# Side-chain swaps in a nanobody against ribosomal protein bS6

How does a binder cover a surface where greasy and charged side chains lie side by side? Burying the greasy ones is usually favorable, but a charge stripped of water needs a new partner. This is the problem posed by the strands and flanking loops of small ribosomal subunit protein bS6 from Dehalococcoides mccartyi.

Target sequence: MAASELLKSRVENLRDYELVVILTTDTPKEKVEAILEGISKTIAEKEGSFTEVNHWGKRKLAYLIGRYVEGYYVFIKMKAKPSSIRKISTDLRISEQVIRHMAINMDEE

The binder is a 115-residue nanobody, with loops CDR1, CDR2 and CDR3 on a supporting framework.

Starting sequence: QLQLVESGGGLVQAGGSMRLSCAASRNADLDLMGWHRQAPGKQRELVAKIATLYIKYADSVKGRFTISRDNTKNTVYLQMNSLKVEDTAVYYCAALDFFEERYYWGQGTQVTVSS

Computed backbone of the complex, before any changes:
């Protein structure tokens, strides 16, 4: 590995993210916790951490007039490197329990 | 399409206060919402943004401005205190629609701070 690549990896900074994850309503509590632990471990590999986890739980939110999205809602404040967020996104996209997720970089305009 | 309607702007003396409102045309509980501003001859800049658990402010407004939301009214507010002449700008409401992953913008409301 070239010295310039090592220096680039040391420059990647932790950023403030909010991650929302919507799971199927029939996801067992143990599986919800396993998914969250997997995310936590992924960001911890690069010095990331959760700063807050808010389980909204089972919700049926009105998205449009007459339309609803029902699921188990979890909101997570975290510090993480952007590379960890890309890894998480890949993992969540293929998870059968995850209806949808979105990570918002709160440091970007 | 998500529509955003700003209100509450106008003329205010320096040191005064003003509250802006932005009403969304549908449930916005999952959306990232915020305020940007554009002064004459300058680029549009972020003022404040609010997600479900997270709020960010531009450094120039920290301690003077407060963003909040009322999800029962699909409305986001900007309370502006200790206003300065340099706060004069058109203020725009913006939202990142969670499901479409698109930004929507309001038409803007003028805030003028006189000395």
């Amino acid at each position: 590995m070239a010295a310039s690549e090592l220096l680039k990896s040391r420059v990647e900074n932790l950023r403030d993210y909010e991650l929302v994850v919507i799971l199927t309503t029939d996801t067992p509590k143990e599986k919800v916790e396993a998914i969250l632990e997997g995310i936590s471990k992924t960001i911890a590999e690069k010095e990331g951490s959760f700063t807050e986890v808010n389980h909204w739980g089972k919700r049926k939110l009105a998205y449009l007039i007459g339309r609803y999205v029902e699921g188990y809602y979890v909101f997570i404040k975290m510090k993480a490197k952007p590379s960890s967020i890309r890894k998480i996104s890949t993992d969540l996209r293929i998870s059968e329990q995850v209806i949808r997720h979105m990570a918002i970089n709160m440091d970007e305009e | 399409q998500l529509q955003l309607v700003e209100s509450g702007g106008g003329l205010v003396q320096a040191g005064g206060s003003m509250r802006l409102s932005c009403a969304a045309s549908r449930n916005a509980d999952l959306d990232l919402m915020g305020w940007h501003r554009q002064a004459p001859g300058k680029q549009r800049e972020l003022v404040a943004k609010i997600a479900t658990l997270y709020i960010k402010y531009a450094d120039s407004v920290k301690g003077r401005f407060t963003i909040s939301r009322d999800n029962t009214k699909n409305t986001v507010y900007l309370q502006m205190n200790s206003l300065k002449v340099e706060d004069t700008a058109v203020y725009y409401c913006a939202a990142l629609d969670f499901f479409e992953e698109r930004y929507y913008w309001g038409q803007g409301t003028q805030v003028t701070v006189s000395s």

All structures and outcomes here are a model's predictions, plausible but unverified by measurement. Numbering runs sequentially along each chain, without an antibody scheme, and residues belong to the binder unless assigned to the target. Each mutant is compared with the baseline, the best design so far.

1. When introduced together, K49S and D97N are predicted to impair binding severely. In CDR2, K49 hydrogen-bonds to the backbone of target M106 and E108, while D97 in CDR3 only grazes target Y63. The mutant has no reliable placement on the target. Serine is probably too short to replace lysine, but the paired swaps leave the blame uncertain.

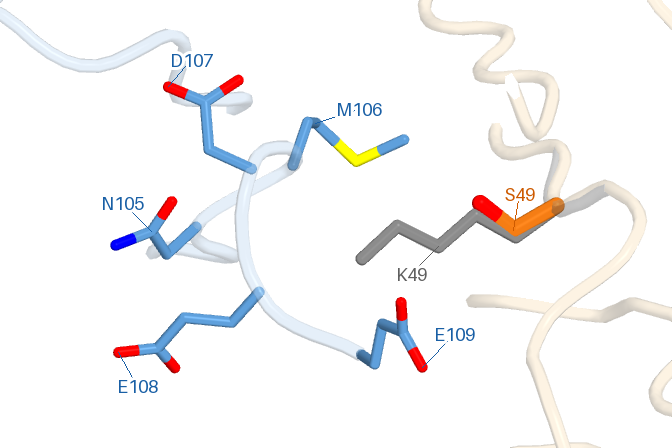
K49S overlaid on the earlier pose near target N105 to E109, with the old side chain gray, the new one orange and target residues blue. Throughout, dashed lines are the polar contacts of just the one model drawn; the description keeps to bonds found in a majority of the models.

2. L32S versus the baseline: much weaker predicted binding. L32 in CDR1 rests against target I104 and M106, and with serine there the model finds no convincing complex. A small polar group presumably leaves this hydrophobic patch poorly covered.

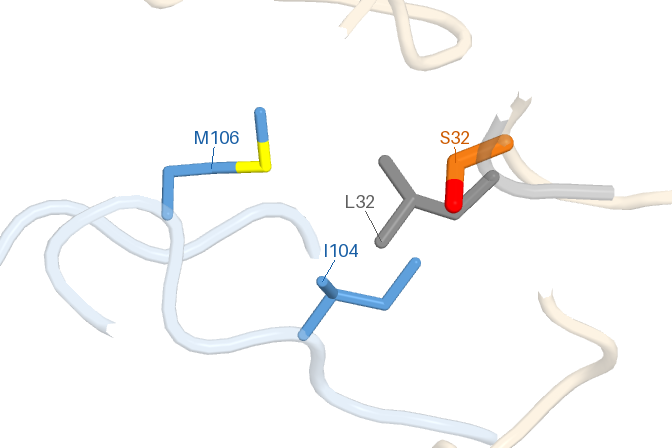
L32S overlaid on the earlier pose, beside target I104 and M106.

3. With Y54F and F99T installed, the nanobody is expected to be a far inferior binder. Y54 in CDR2 lies against target D16, Y17, E18, K77 and M106, and F99 in CDR3 against target Y63 and R100. One swap removes a hydroxyl and the other an aromatic ring. No dependable pose emerges, and either loss could be responsible.

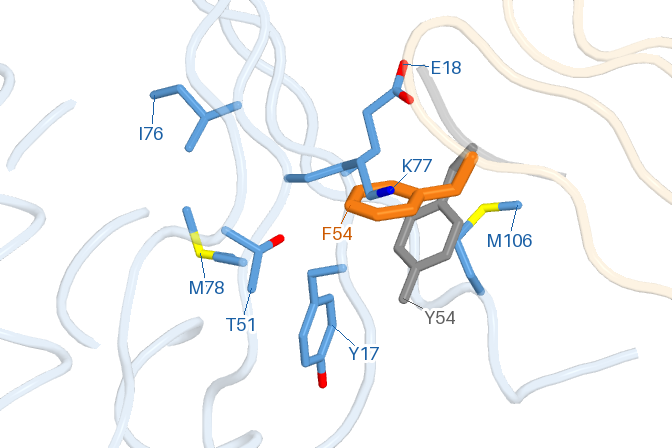
Y54F overlaid on the earlier pose, near target Y17, E18, K77 and M106.

4. As a variant of the baseline, E101W is a much weaker binder in the model. E101 in CDR3 forms a salt bridge with target R100 and touches target M102. The mutant cannot be placed with confidence, plausibly because tryptophan removes the charge pairing while adding bulk.

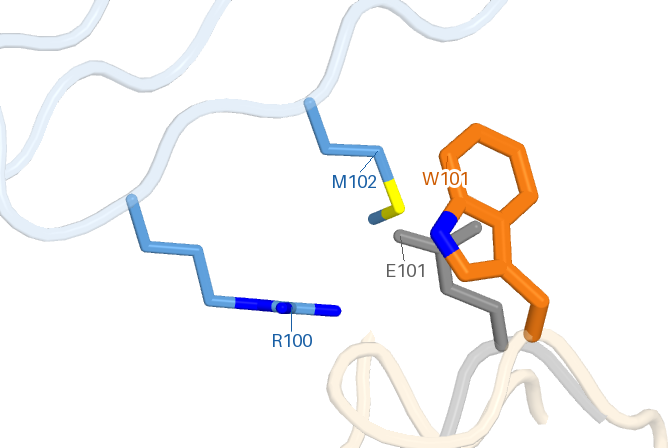
E101W overlaid on the earlier pose, beside target R100 and M102.

5. Should Y54S be made, predicted recognition of the target improves greatly. Serine gives up the ring's contacts with target D16, Y17 and K77 but still touches target M106. It now hydrogen-bonds to target E18 through both backbone and side chain, and neighboring L53 settles against that glutamate too. A compact hydrogen-bond donor seems to suit the carboxylate better than a bulky ring does. Y54S joins the baseline.

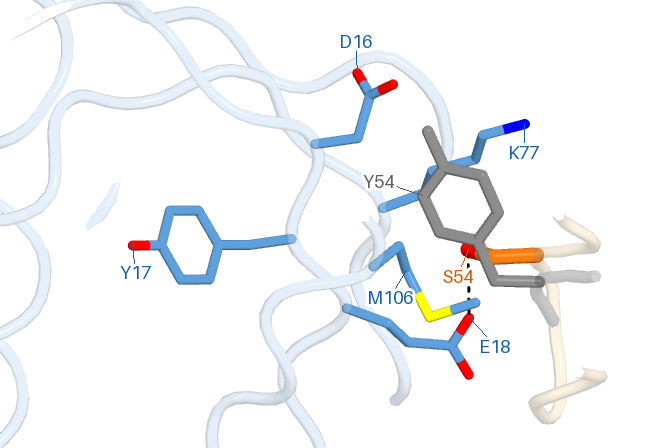
Y54S among target D16, Y17, E18, K77 and M106.

6. What S54G produces is much weaker computed binding. Glycine keeps the backbone hydrogen bond to target E18 but loses the side-chain bond and the contact with target M106. Gains elsewhere, including a hydrogen bond from T52 to target E18, do not compensate. The serine side chain appears to contribute in its own right, although glycine's flexibility may also cost something.

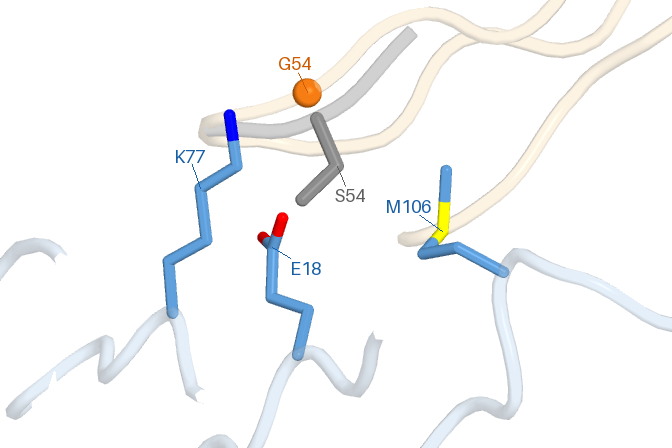
S54G beside target E18, K77 and M106.

7. Introduced into this binder, R26D and D97F impair predicted binding. In the baseline, R26 in CDR1 and D97 both hydrogen-bond to target Y63. Afterward D26 has no lasting contact, F97 simply leans on the tyrosine, and E100 loses its own bond to it. The polar network around target Y63 may be worth more than the added ring.

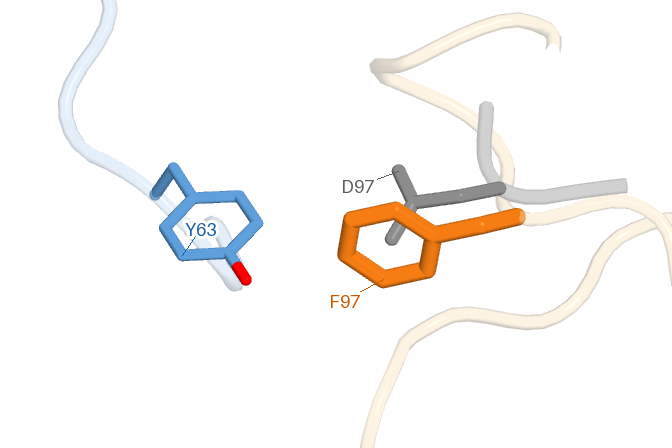
D97F beside target Y63.

8. L53I with E100Y versus the baseline: far weaker modelled binding. L53 in CDR2 nestles among target E18, E52, N54, F75, I76 and K77, while E100 in CDR3 hydrogen-bonds to target Y63. No trustworthy complex results. Isoleucine branches closer to the backbone and may fit poorly, but the loss of E100 could matter as much.

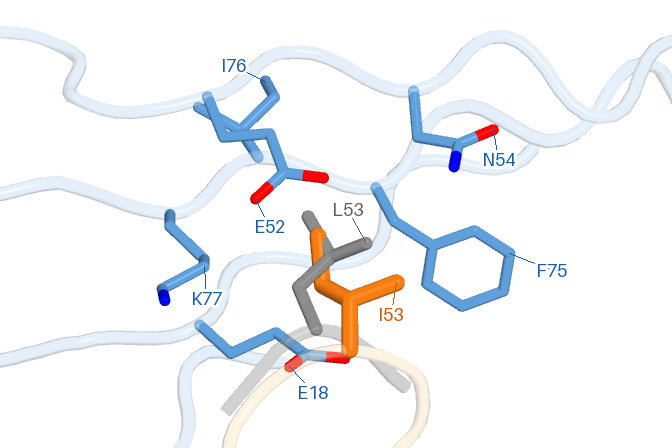
L53I among target E18, E52, N54, F75, I76 and K77.

9. With S54Q and L96M installed, the design is predicted to be a much poorer binder. Glutamine retains the hydrogen bonding to target E18 and also reaches the backbone of target Y17. In CDR3, M96 touches target M102 just as leucine does. These contacts do not explain the drop, though elsewhere R26 loses its bond to target Y63 and F99 leaves target A62.

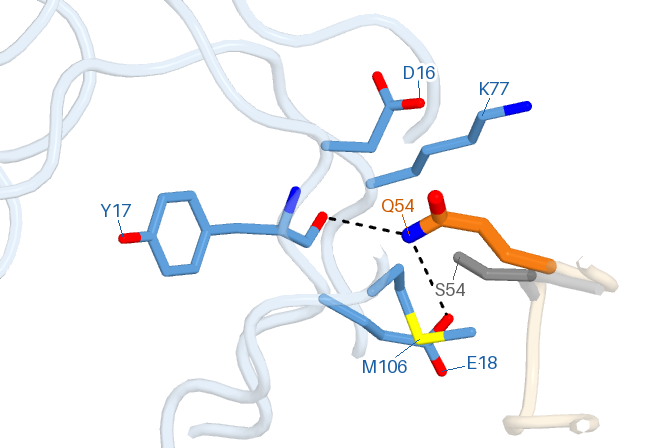
S54Q among target D16, Y17, E18, K77 and M106.

10. As a variant of the baseline, S54A is expected to bind far more weakly. Alanine is essentially serine without the hydroxyl that bonds to target E18, and the model cannot settle on a pose for this mutant. Read alongside glycine, this suggests that small size alone is insufficient here.

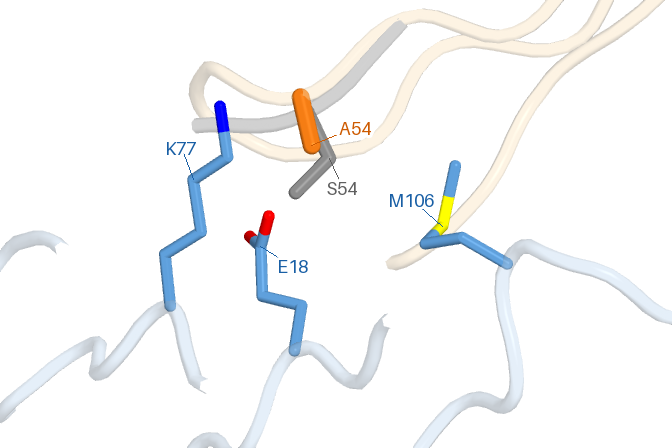
S54A overlaid on the earlier pose, beside target E18, K77 and M106.

11. Should K56V be made, modelled recognition deteriorates sharply. K56 in CDR2 forms salt bridges with target D16 and D107 and lies along target M106. Valine has neither the charge nor the reach to link these acids, which may be why no reliable pose is found.

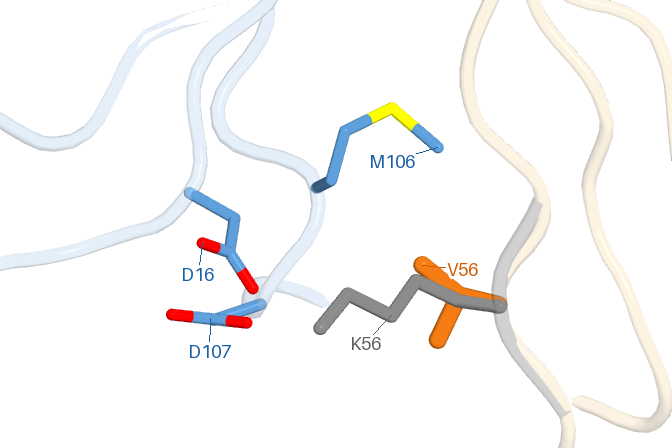
K56V overlaid on the earlier pose, near target D16, M106 and D107.

12. What D29F produces is tighter predicted binding. D29 in CDR1 touches target A62 and hydrogen-bonds to target Y73, whereas phenylalanine only brushes target W56 and F75. Elsewhere, D31 no longer sits near the like charge of target E18, and framework L46 gains a backbone hydrogen bond to target E109. The benefit may come from these shifts as much as from bringing a ring toward an aromatic patch. D29F joins the baseline.

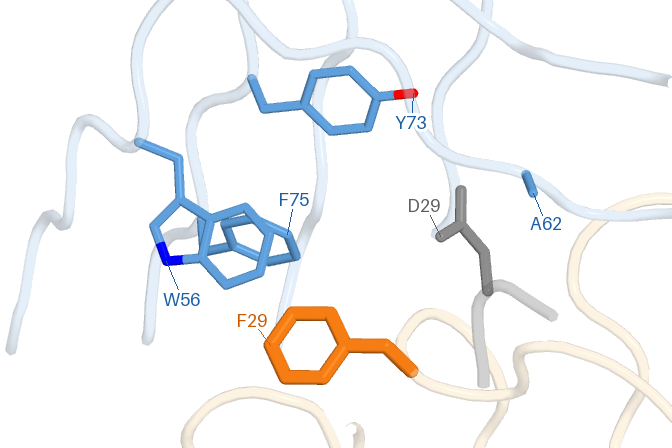
D29F near target W56, A62, Y73 and F75.

13. When introduced into this binder, S54R is predicted to impair binding greatly. A long, positive side chain might seem a natural partner for target E18, yet the mutant has no convincing placement. Arginine probably cannot reproduce serine's short-range hydrogen bond to that glutamate.

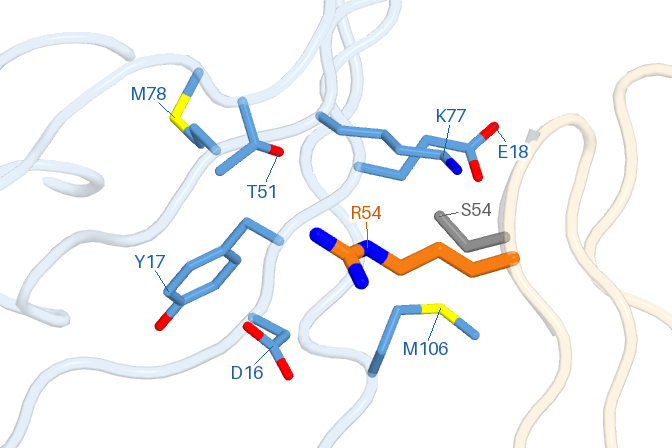
S54R near target D16, E18, K77, M78 and M106.

14. S54R with Y103W versus the baseline: far weaker computed binding. Here a pose does emerge, with R54 lying against target D16, K77 and M106 and bonding to the backbone of target M78. The side-chain bond to target E18 is gone. Position 103 in CDR3 makes no persistent contact with either ring, and the previous mutant suggests that arginine alone can account for the loss.

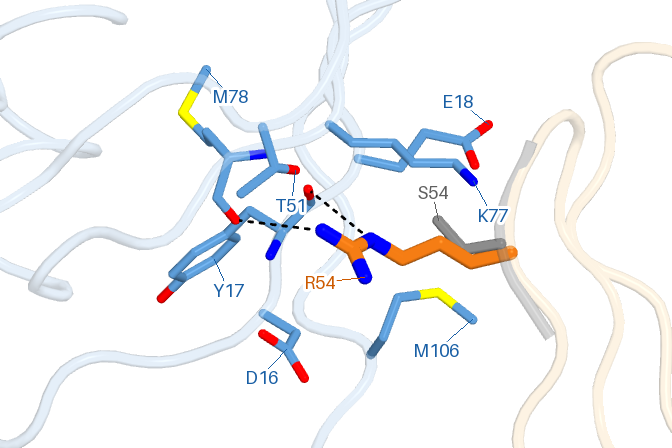
S54R in the double mutant, near target D16, E18, K77, M78 and M106.

15. With R26Y and D31A installed, the nanobody is expected to be a superior binder. Within CDR1, Y26 gives up the arginine's contacts with target Y63, while A31 lightly touches target M102 and I104, where aspartate has no stable partner. F99 also gains contact with target I65. Removing an unpaired charge beside a hydrophobic patch may help, but neither swap is tested alone. Both join the baseline.

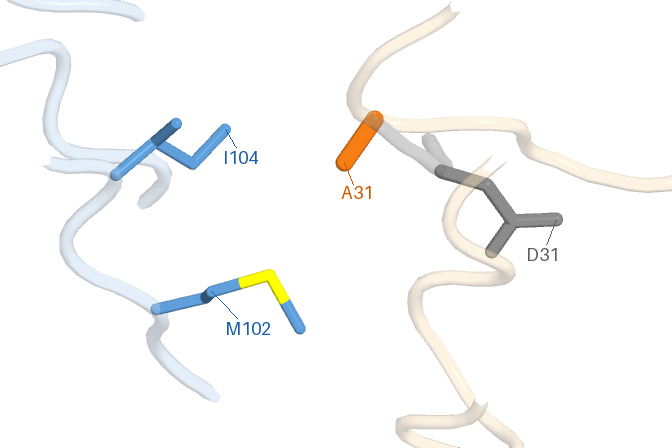
D31A beside target M102 and I104.

16. As a variant of the baseline, I55V with F99M is a weaker binder in the model. Position 55 in CDR2 only skims target M106 either way. Methionine at 99 keeps target Y63 and R100 and adds target V69, but loses the ring's contacts with target I22, L61, A62 and I65. A broad ring probably fills this region better, though the valine's share is unknown.

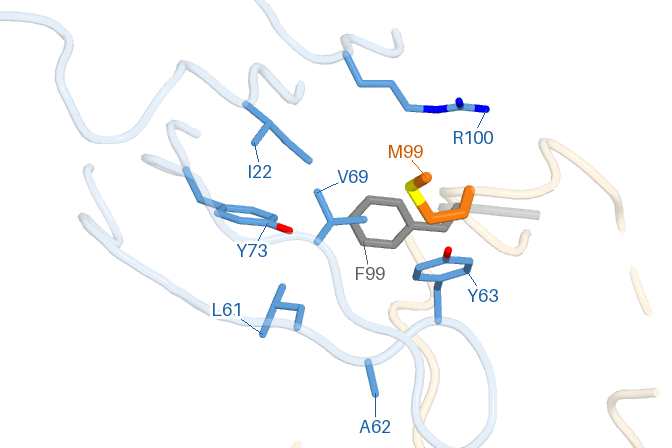
F99M among target I22, L61, A62, Y63, V69 and R100.

The best design overall is mutant 15, which carries R26Y, D29F, D31A and Y54S and is predicted to bind far better than the start.

Final sequence: QLQLVESGGGLVQAGGSMRLSCAASYNAFLALMGWHRQAPGKQRELVAKIATLSIKYADSVKGRFTISRDNTKNTVYLQMNSLKVEDTAVYYCAALDFFEERYYWGQGTQVTVSS

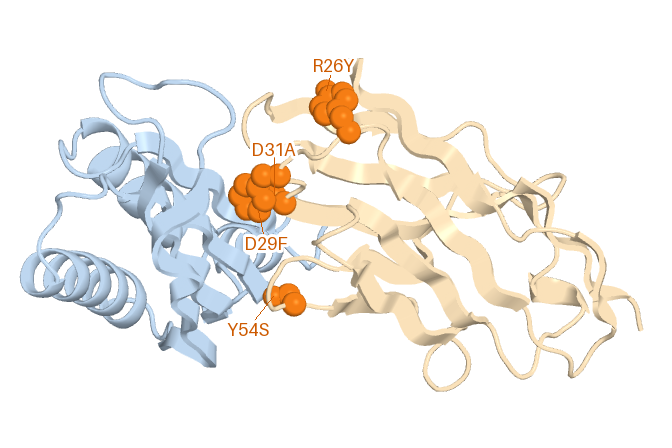
The final complex, with the target pale blue, the binder pale orange and side chains that differ from the start as orange spheres.

For this target, the predictions favor a CDR2 that meets polar groups precisely: serine at 54 for target E18, lysine at 56 for target D16 and D107, and lysine at 49 for the backbone around target M106. Hydrophobic side chains cover much of the rest. L32 lies on target I104 and M106, L53 on target F75, and F98 on target V20, I22 and M102, while F99 fills the region beside target Y63. In the final model, F29 sits against target V20, W56, Y73 and F75.

The predictions argue against bulk or loss of the hydroxyl at 54, a small polar residue at 32, a short neutral one at 56, and tryptophan in place of E101. More tentatively, they favor keeping acidic side chains away from positions 29 and 31. The preferences at 31, 49, 53 and 99 rest on paired swaps, and that at 98 on contacts alone, so they deserve more caution.